User: A leucine on a strand of the target, the gliding motility lipoprotein GldH from Porphyromonas sp., lies at the heart of the site this nanobody covers. How do the two chains meet?

Target: MTFLSACQFLGSSATSWTMIEVDAQTFAQGKKISELILVEQGHRSYKIDLLVLHNNDTEQMSAKLDLAVESIQGKEIYHTTVPIVFAEKPGLWQKFGLVSHEVNVRLANPIYIDNPGLYRFSFAQSKAKGIQGITLIGFKLQE

Starting nanobody: QVQLQESGGGLVQAGGSLRLSCAASGNTSGINIRGWYRQAPGKEREFVAAITRDGRTAYADSVKGRFTISRDNAKNTVYLQMNSLKPEDTAVYYCASDFNDYWGQGTQVTVSS

This is the structural model for those sequences.
Amino acid sequence: MTFLSACQFLGSSATSWTMIEVDAQTFAQGKKISELILVEQGHRSYKIDLLVLHNNDTEQMSAKLDLAVESIQGKEIYHTTVPIVFAEKPGLWQKFGLVSHEVNVRLANPIYIDNPGLYRFSFAQSKAKGIQGITLIGFKLQE
Amino acid sequence: QVQLQESGGGLVQAGGSLRLSCAASGNTSGINIRGWYRQAPGKEREFVAAITRDGRTAYADSVKGRFTISRDNAKNTVYLQMNSLKPEDTAVYYCASDFNDYWGQGTQVTVSS
Repeated sequence: MTFLSACQFLGSSATSWTMIEVDAQTFAQGKKISELILVEQGHRSYKIDLLVLHNNDTEQMSAKLDLAVESIQGKEIYHTTVPIVFAEKPGLWQKFGLVSHEVNVRLANPIYIDNPGLYRFSFAQSKAKGIQGITLIGFKLQE
Repeated sequence: QVQLQESGGGLVQAGGSLRLSCAASGNTSGINIRGWYRQAPGKEREFVAAITRDGRTAYADSVKGRFTISRDNAKNTVYLQMNSLKPEDTAVYYCASDFNDYWGQGTQVTVSS
């Protein structure tokens, strides 16, 4: 199992992972979490890679995360619902020494960003359908 | 709570230079990004430049090669060196960060022909 840490960005890529620590209980109740990032290059589309960590409290096979992106001026430029599938085989979550489980998703639709600048990425679950156990959300913009 | 204060604006002839300052006060340990936005009369606020804690920078196309953003961590201050100023650079310049949701009062830059 190899985890590519966002704390170690190597090579010539212009974009690194942003990691948001999540309070699993309030996030399950619909609390929005956000991070403001710098987009260094405009006039292009970025693919969005998402990383979700969850603990053993997660009982569902899947979830949906709402993602919204707005400029610092307050203009929403992107909104989508991301399906997350947690396990291919039930029971793998309880392996010896493993207390955190990783899911990686490439979003189907890239984001077009016209201008470099500061953008707020916000994630939430439905208040009625939020699941327990999500402890970290990471994302990366990829050209 | 973080507070940002802009200074250094003024009137300058085209081709001239100005340096803007953005001083941060309060608990600044969580700030990873600081930058500058500007707004000319009748136009939307637009990105100018930003710098991250680890020194990465970004610039709007209209200012690349003329403006330089820099950071003095000991003073919690970010600078915008503006060279080769043009009348199109006339605007109120605002400091921004990833930690606060409010724009400052801004500092007026006016570039005359």

Model: That is target Leu38, which touches binder Ile33 in CDR1 and Ala50 and Ala58 in CDR2. Binder framework Tyr37 rests against target Ile72, Gln73 and Leu118. Salt bridges join binder Arg56 to target Glu40 and binder Asp101 to target Arg120. Numbering is sequential along each chain, not an antibody scheme. All structures and binding changes here are computed predictions, not observations.

User: What is the expected binding outcome of Ala50Leu?

Model: Likely much impaired relative to the start, which remains the running best. The CDR2 alanine sits against target Leu38, and with leucine no reliable pose emerges. The space probably suits little more than a methyl group.

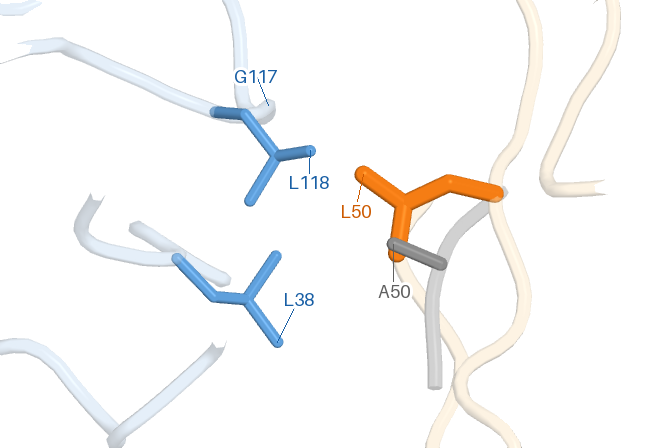
Ala50Leu, with the old side chain gray, the new one orange, and target Leu38, Gly117 and Leu118 blue. Dashes in these pictures mark polar contacts in a single prediction; the text goes by what most predictions agree on, which may be fewer bonds.

User: Is Thr57Ile+Asn100Pro a gain, a loss or neutral?

Model: A predicted gain, and both edits enter the running best. Binder position 57 in CDR2 only grazes target Glu40 either way, and position 100 in CDR3 has no lasting target contact. The contacts do not explain the gain, and this variant cannot separate the edits.

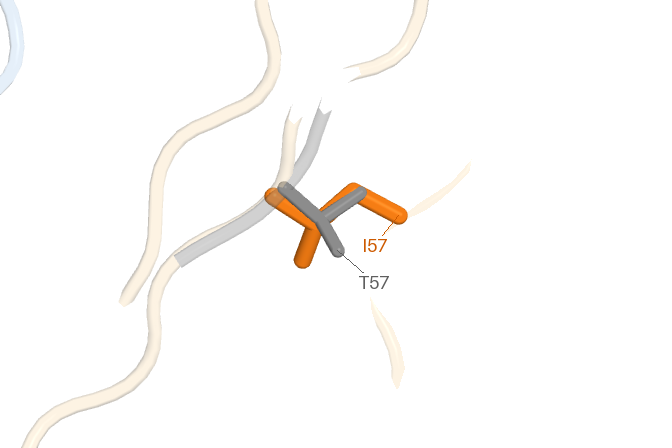
Thr57Ile, with no target residue near enough to draw.

User: Any binding penalty from Ala58Pro?

Model: Yes, a large predicted penalty, so alanine stays. Proline still meets target Leu38 and Glu40, but binder Ile33 loses target Ile37. Proline restricts the backbone and lacks an amide hydrogen, which may distort this part of CDR2.

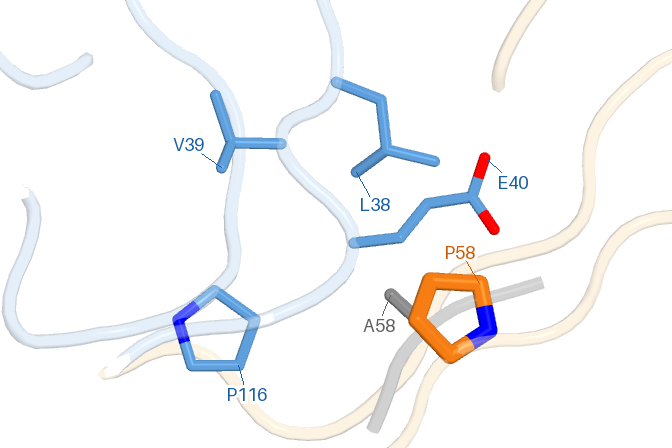
Ala58Pro beside target Leu38, Val39, Glu40 and Pro116.

User: Does Asp98Phe+Asp101Gln reduce affinity?

Model: Yes, predicted affinity falls sharply, and neither edit is kept. In CDR3, Asp98 touches target Leu36 near the like-charged Glu35, while phenylalanine reaches target Leu36, Ile72 and Leu118. Binder Gln101 gives up the salt bridge to target Arg120. The pose shifts, parting binder Ile33 from target Ile37 and Leu38, and binder Tyr37 from target Gln73. Either edit could be responsible.

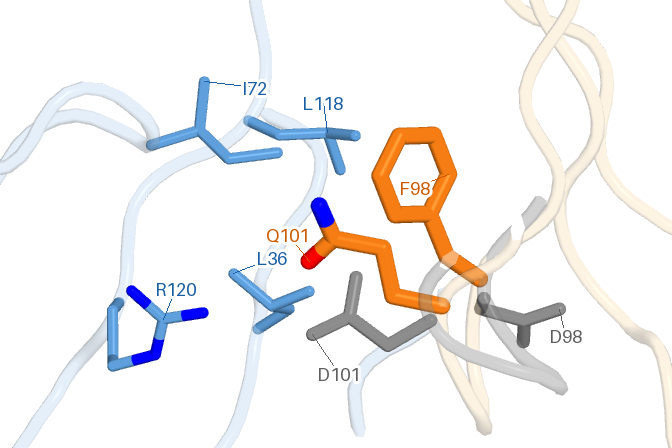
Asp98Phe+Asp101Gln near target Leu36, Ile72, Leu118 and Arg120, with the old binder overlaid on the new pose.

User: Is Ile57Thr+Ala58Gly a neutral change?

Model: Yes, roughly neutral as modelled, so the running best stands. Both new CDR2 residues merely brush target Leu38 and Glu40, which Ala58 sat against. Binder Ile33, Arg56 and Asp61 lose contacts with target Leu38, Glu40 and His43, respectively. New contacts, from binder Ala50 to target Leu118 and binder Trp103 to target Gln73, may compensate.

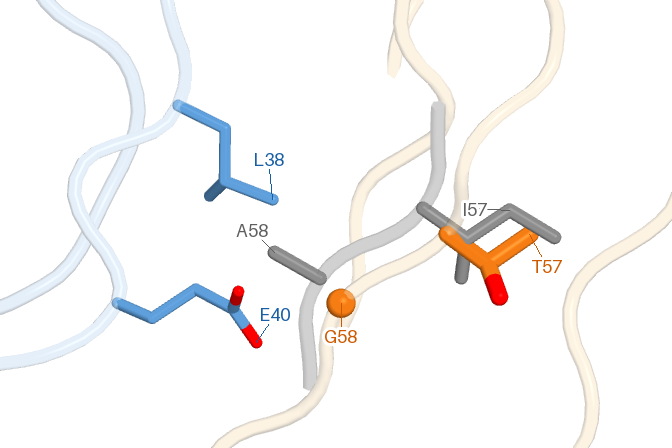
Ile57Thr+Ala58Gly near target Leu38 and Glu40, with the old binder overlaid on the new pose.

User: How is Thr52Tyr expected to compare with the running best?

Model: Binding is likely much impaired, so threonine stays. This CDR2 residue rests on target Leu38, and the tyrosine variant has no dependable pose. The ring may be too bulky there.

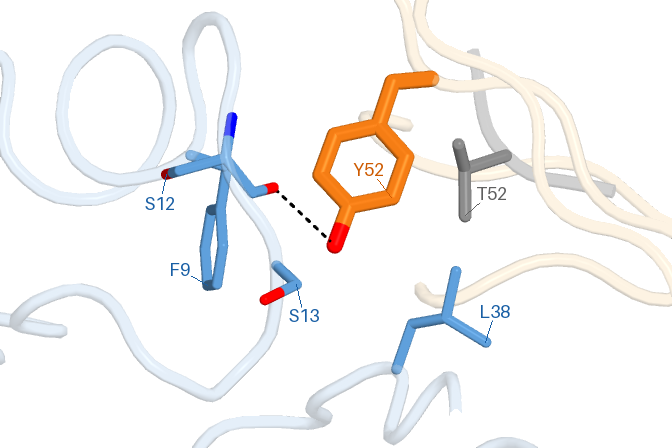
Thr52Tyr beside target Phe9, Ser12, Ser13 and Leu38.

User: Gain, loss or neutral for Arg34Met?

Model: A computed gain, and Met34 joins the running best. Neither side chain at this CDR1 position keeps in touch with the target, so the contacts offer no explanation. An indirect effect within the nanobody is possible.

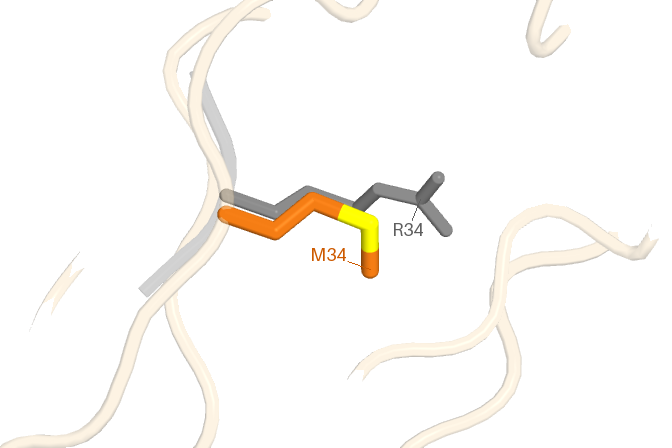
Arg34Met, with no target residue within drawing range.

User: Does Arg56Ser carry a binding penalty?

Model: Yes, a predicted penalty, and arginine is retained. From CDR2, it lies against target Ser13 and Glu40 and forms a salt bridge with the latter. Serine hydrogen-bonds to that glutamate, apparently an incomplete substitute for a long, positively charged side chain.

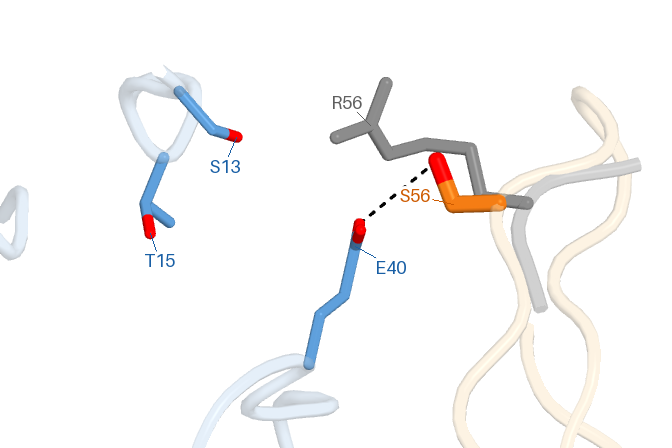
Arg56Ser beside target Ser13, Thr15 and Glu40.

User: Does Asp101Trp lower affinity?

Model: No, predicted affinity stays about level, and the running best keeps aspartate. The edit trades the CDR3 salt bridge to target Arg120 for nonpolar contact with target Leu36, Ile72 and Leu118. Binder Ile33 exchanges target Ile37 and Leu38 for Leu36, while binder Tyr37 exchanges packing against target Gln73 for Leu118. The gains and losses seem to cancel.

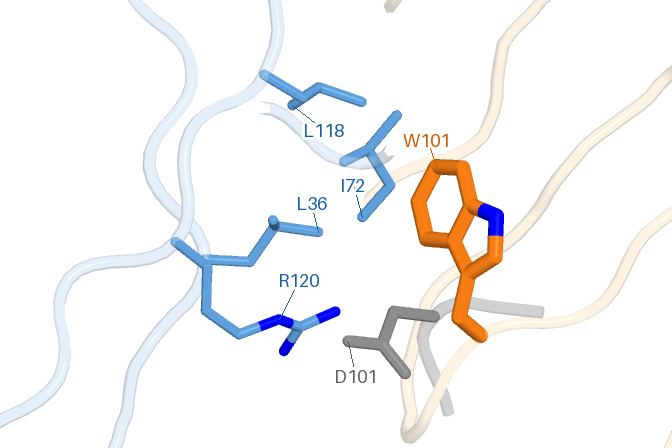
Asp101Trp beside target Leu36, Ile72, Leu118 and Arg120.

User: With binder Met34 in place, is Thr52Tyr neutral?

Model: No, it is predicted to be strongly detrimental and is dropped. Here threonine only skims target Ser12 and Leu38, whereas tyrosine presses on Leu38 and hydrogen-bonds to its backbone. Binder Phe47 also reaches that leucine. However, binder Arg56 loses its packing against target Glu40, and binder Asp61 its hydrogen bond to target His43. Accommodating the ring seems to cost more than its contacts return.

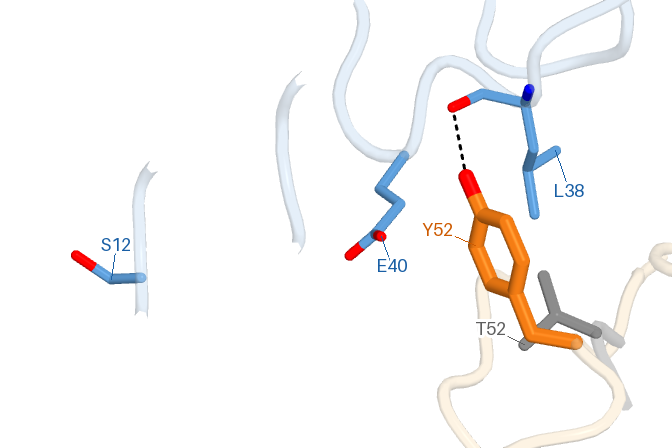
Thr52Tyr beside target Ser12, Leu38 and Glu40.

User: What outcome is expected for Ala96Val?

Model: Binding is likely improved, making this variant the running best. The CDR3 alanine hardly reaches target Ile72, while valine settles against target Leu118. A modestly larger nonpolar side chain plausibly fills spare room over this hydrophobic patch.

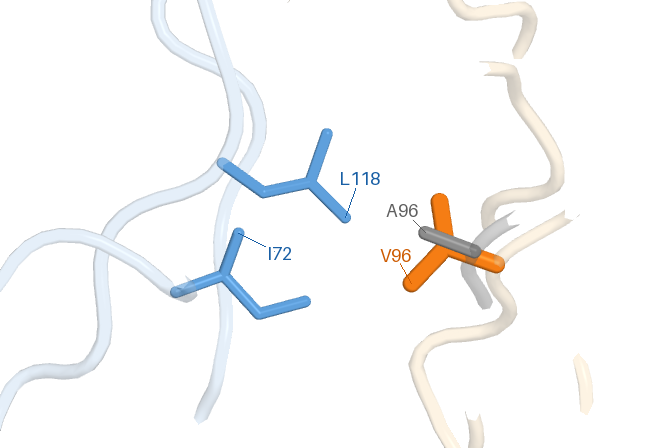
Ala96Val beside target Ile72 and Leu118.

User: Would you label Asp98Trp a gain, a loss or neutral?

Model: A large predicted loss, so it is not kept. The CDR3 aspartate touches target Leu36, and tryptophan leaves no trustworthy pose. Removing a negative charge near target Glu35 might seem helpful, but both variants with an aromatic ring here fare badly, suggesting that bulk is poorly tolerated.

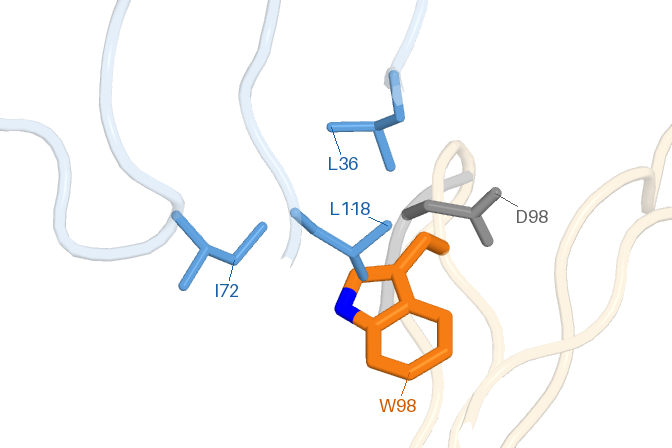
Asp98Trp beside target Leu36, Ile72 and Leu118.

User: Any penalty from Ala58Pro now that the binder has Met34 and Val96?

Model: Yes, a clear predicted penalty, and alanine stays. Proline again preserves the contacts with target Leu38 and Glu40 while binder Ile33 loses target Ile37, consistent with a backbone effect felt beyond CDR2.

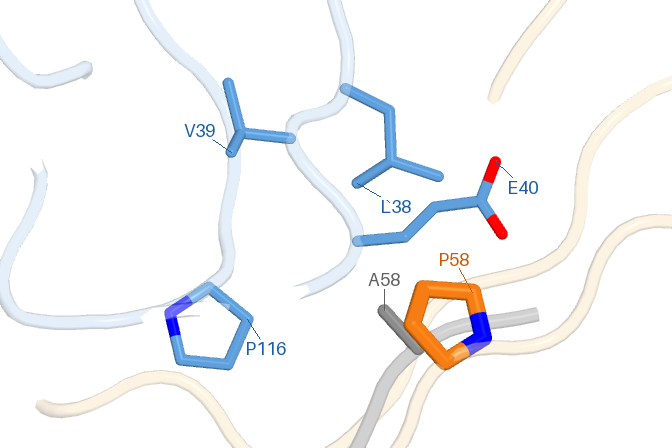
Ala58Pro with target Leu38, Val39, Glu40 and Pro116.

User: Does Ala50Tyr reduce affinity?

Model: Yes, modelled affinity drops greatly, and the running best is unchanged. Alanine fits against target Leu38, but tyrosine, like leucine, yields no convincing pose. Crowding at this CDR2 position would account for both results.

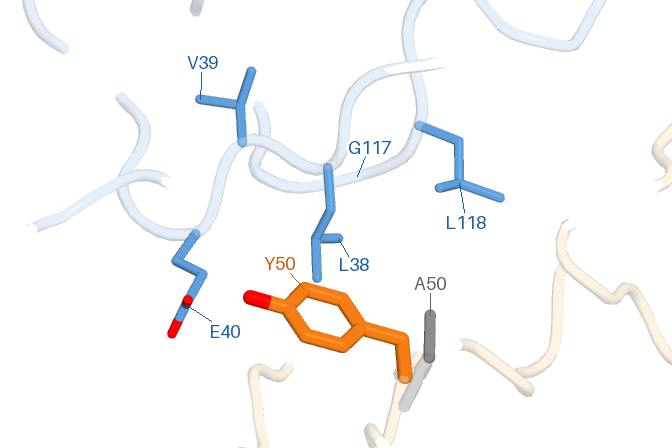
Ala50Tyr beside target Leu38, Val39, Glu40, Gly117 and Leu118.

User: Is Ile57Thr neutral on its own?

Model: Yes, about neutral in the prediction, and isoleucine stays. Either CDR2 side chain only grazes target Glu40. This hints that Asn100Pro supplies the earlier paired gain, although the binder now differs elsewhere.

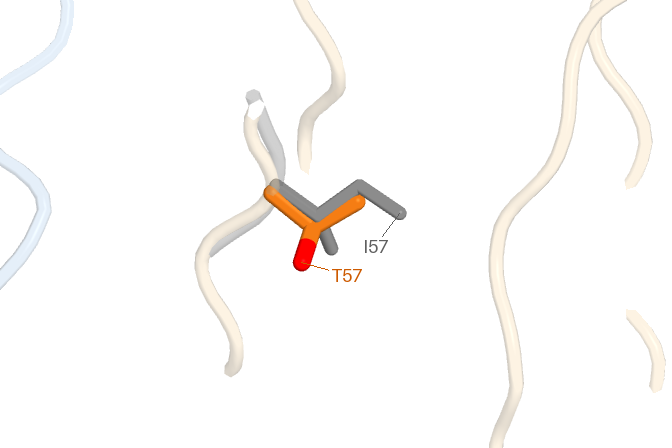
Ile57Thr, with no target residue close enough to show.

User: Which design is best overall?

Model: The one carrying Arg34Met+Thr57Ile+Ala96Val+Asn100Pro, which has a confidently modelled interface and is predicted to bind far better than the start.

Its sequence: QVQLQESGGGLVQAGGSLRLSCAASGNTSGINIMGWYRQAPGKEREFVAAITRDGRIAYADSVKGRFTISRDNAKNTVYLQMNSLKPEDTAVYYCVSDFPDYWGQGTQVTVSS

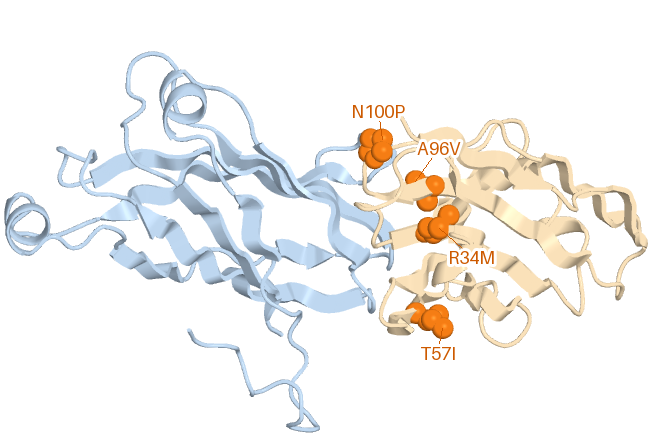
The whole final complex, with the target pale blue, the binder pale orange and the side chains that differ from the start as orange spheres.

User: What does this target want from a binder?

Model: The predictions favor compact side chains around target Leu38, supplied by binder Ala50, Thr52 and Ala58 alongside Ile33. Target Ile72 and Leu118 suit nonpolar cover from binder Tyr37, Val96 and Trp103, and target Glu40 favors the positive charge of binder Arg56. Binder position 101 accepts either a salt-bridging aspartate or a tryptophan that lies on the hydrophobic patch.

Binder framework Arg45, Phe47 and Asp61 also meet target Gln73, Pro116 and His43, respectively, though no variant tests them. Away from direct contact, the predictions favor binder Met34 and probably Pro100.

They disfavor bulky side chains at binder positions 50, 52 and 98, proline at 58, and serine in place of Arg56. Added contact at one position is no guarantee of better predicted binding when contacts elsewhere are lost.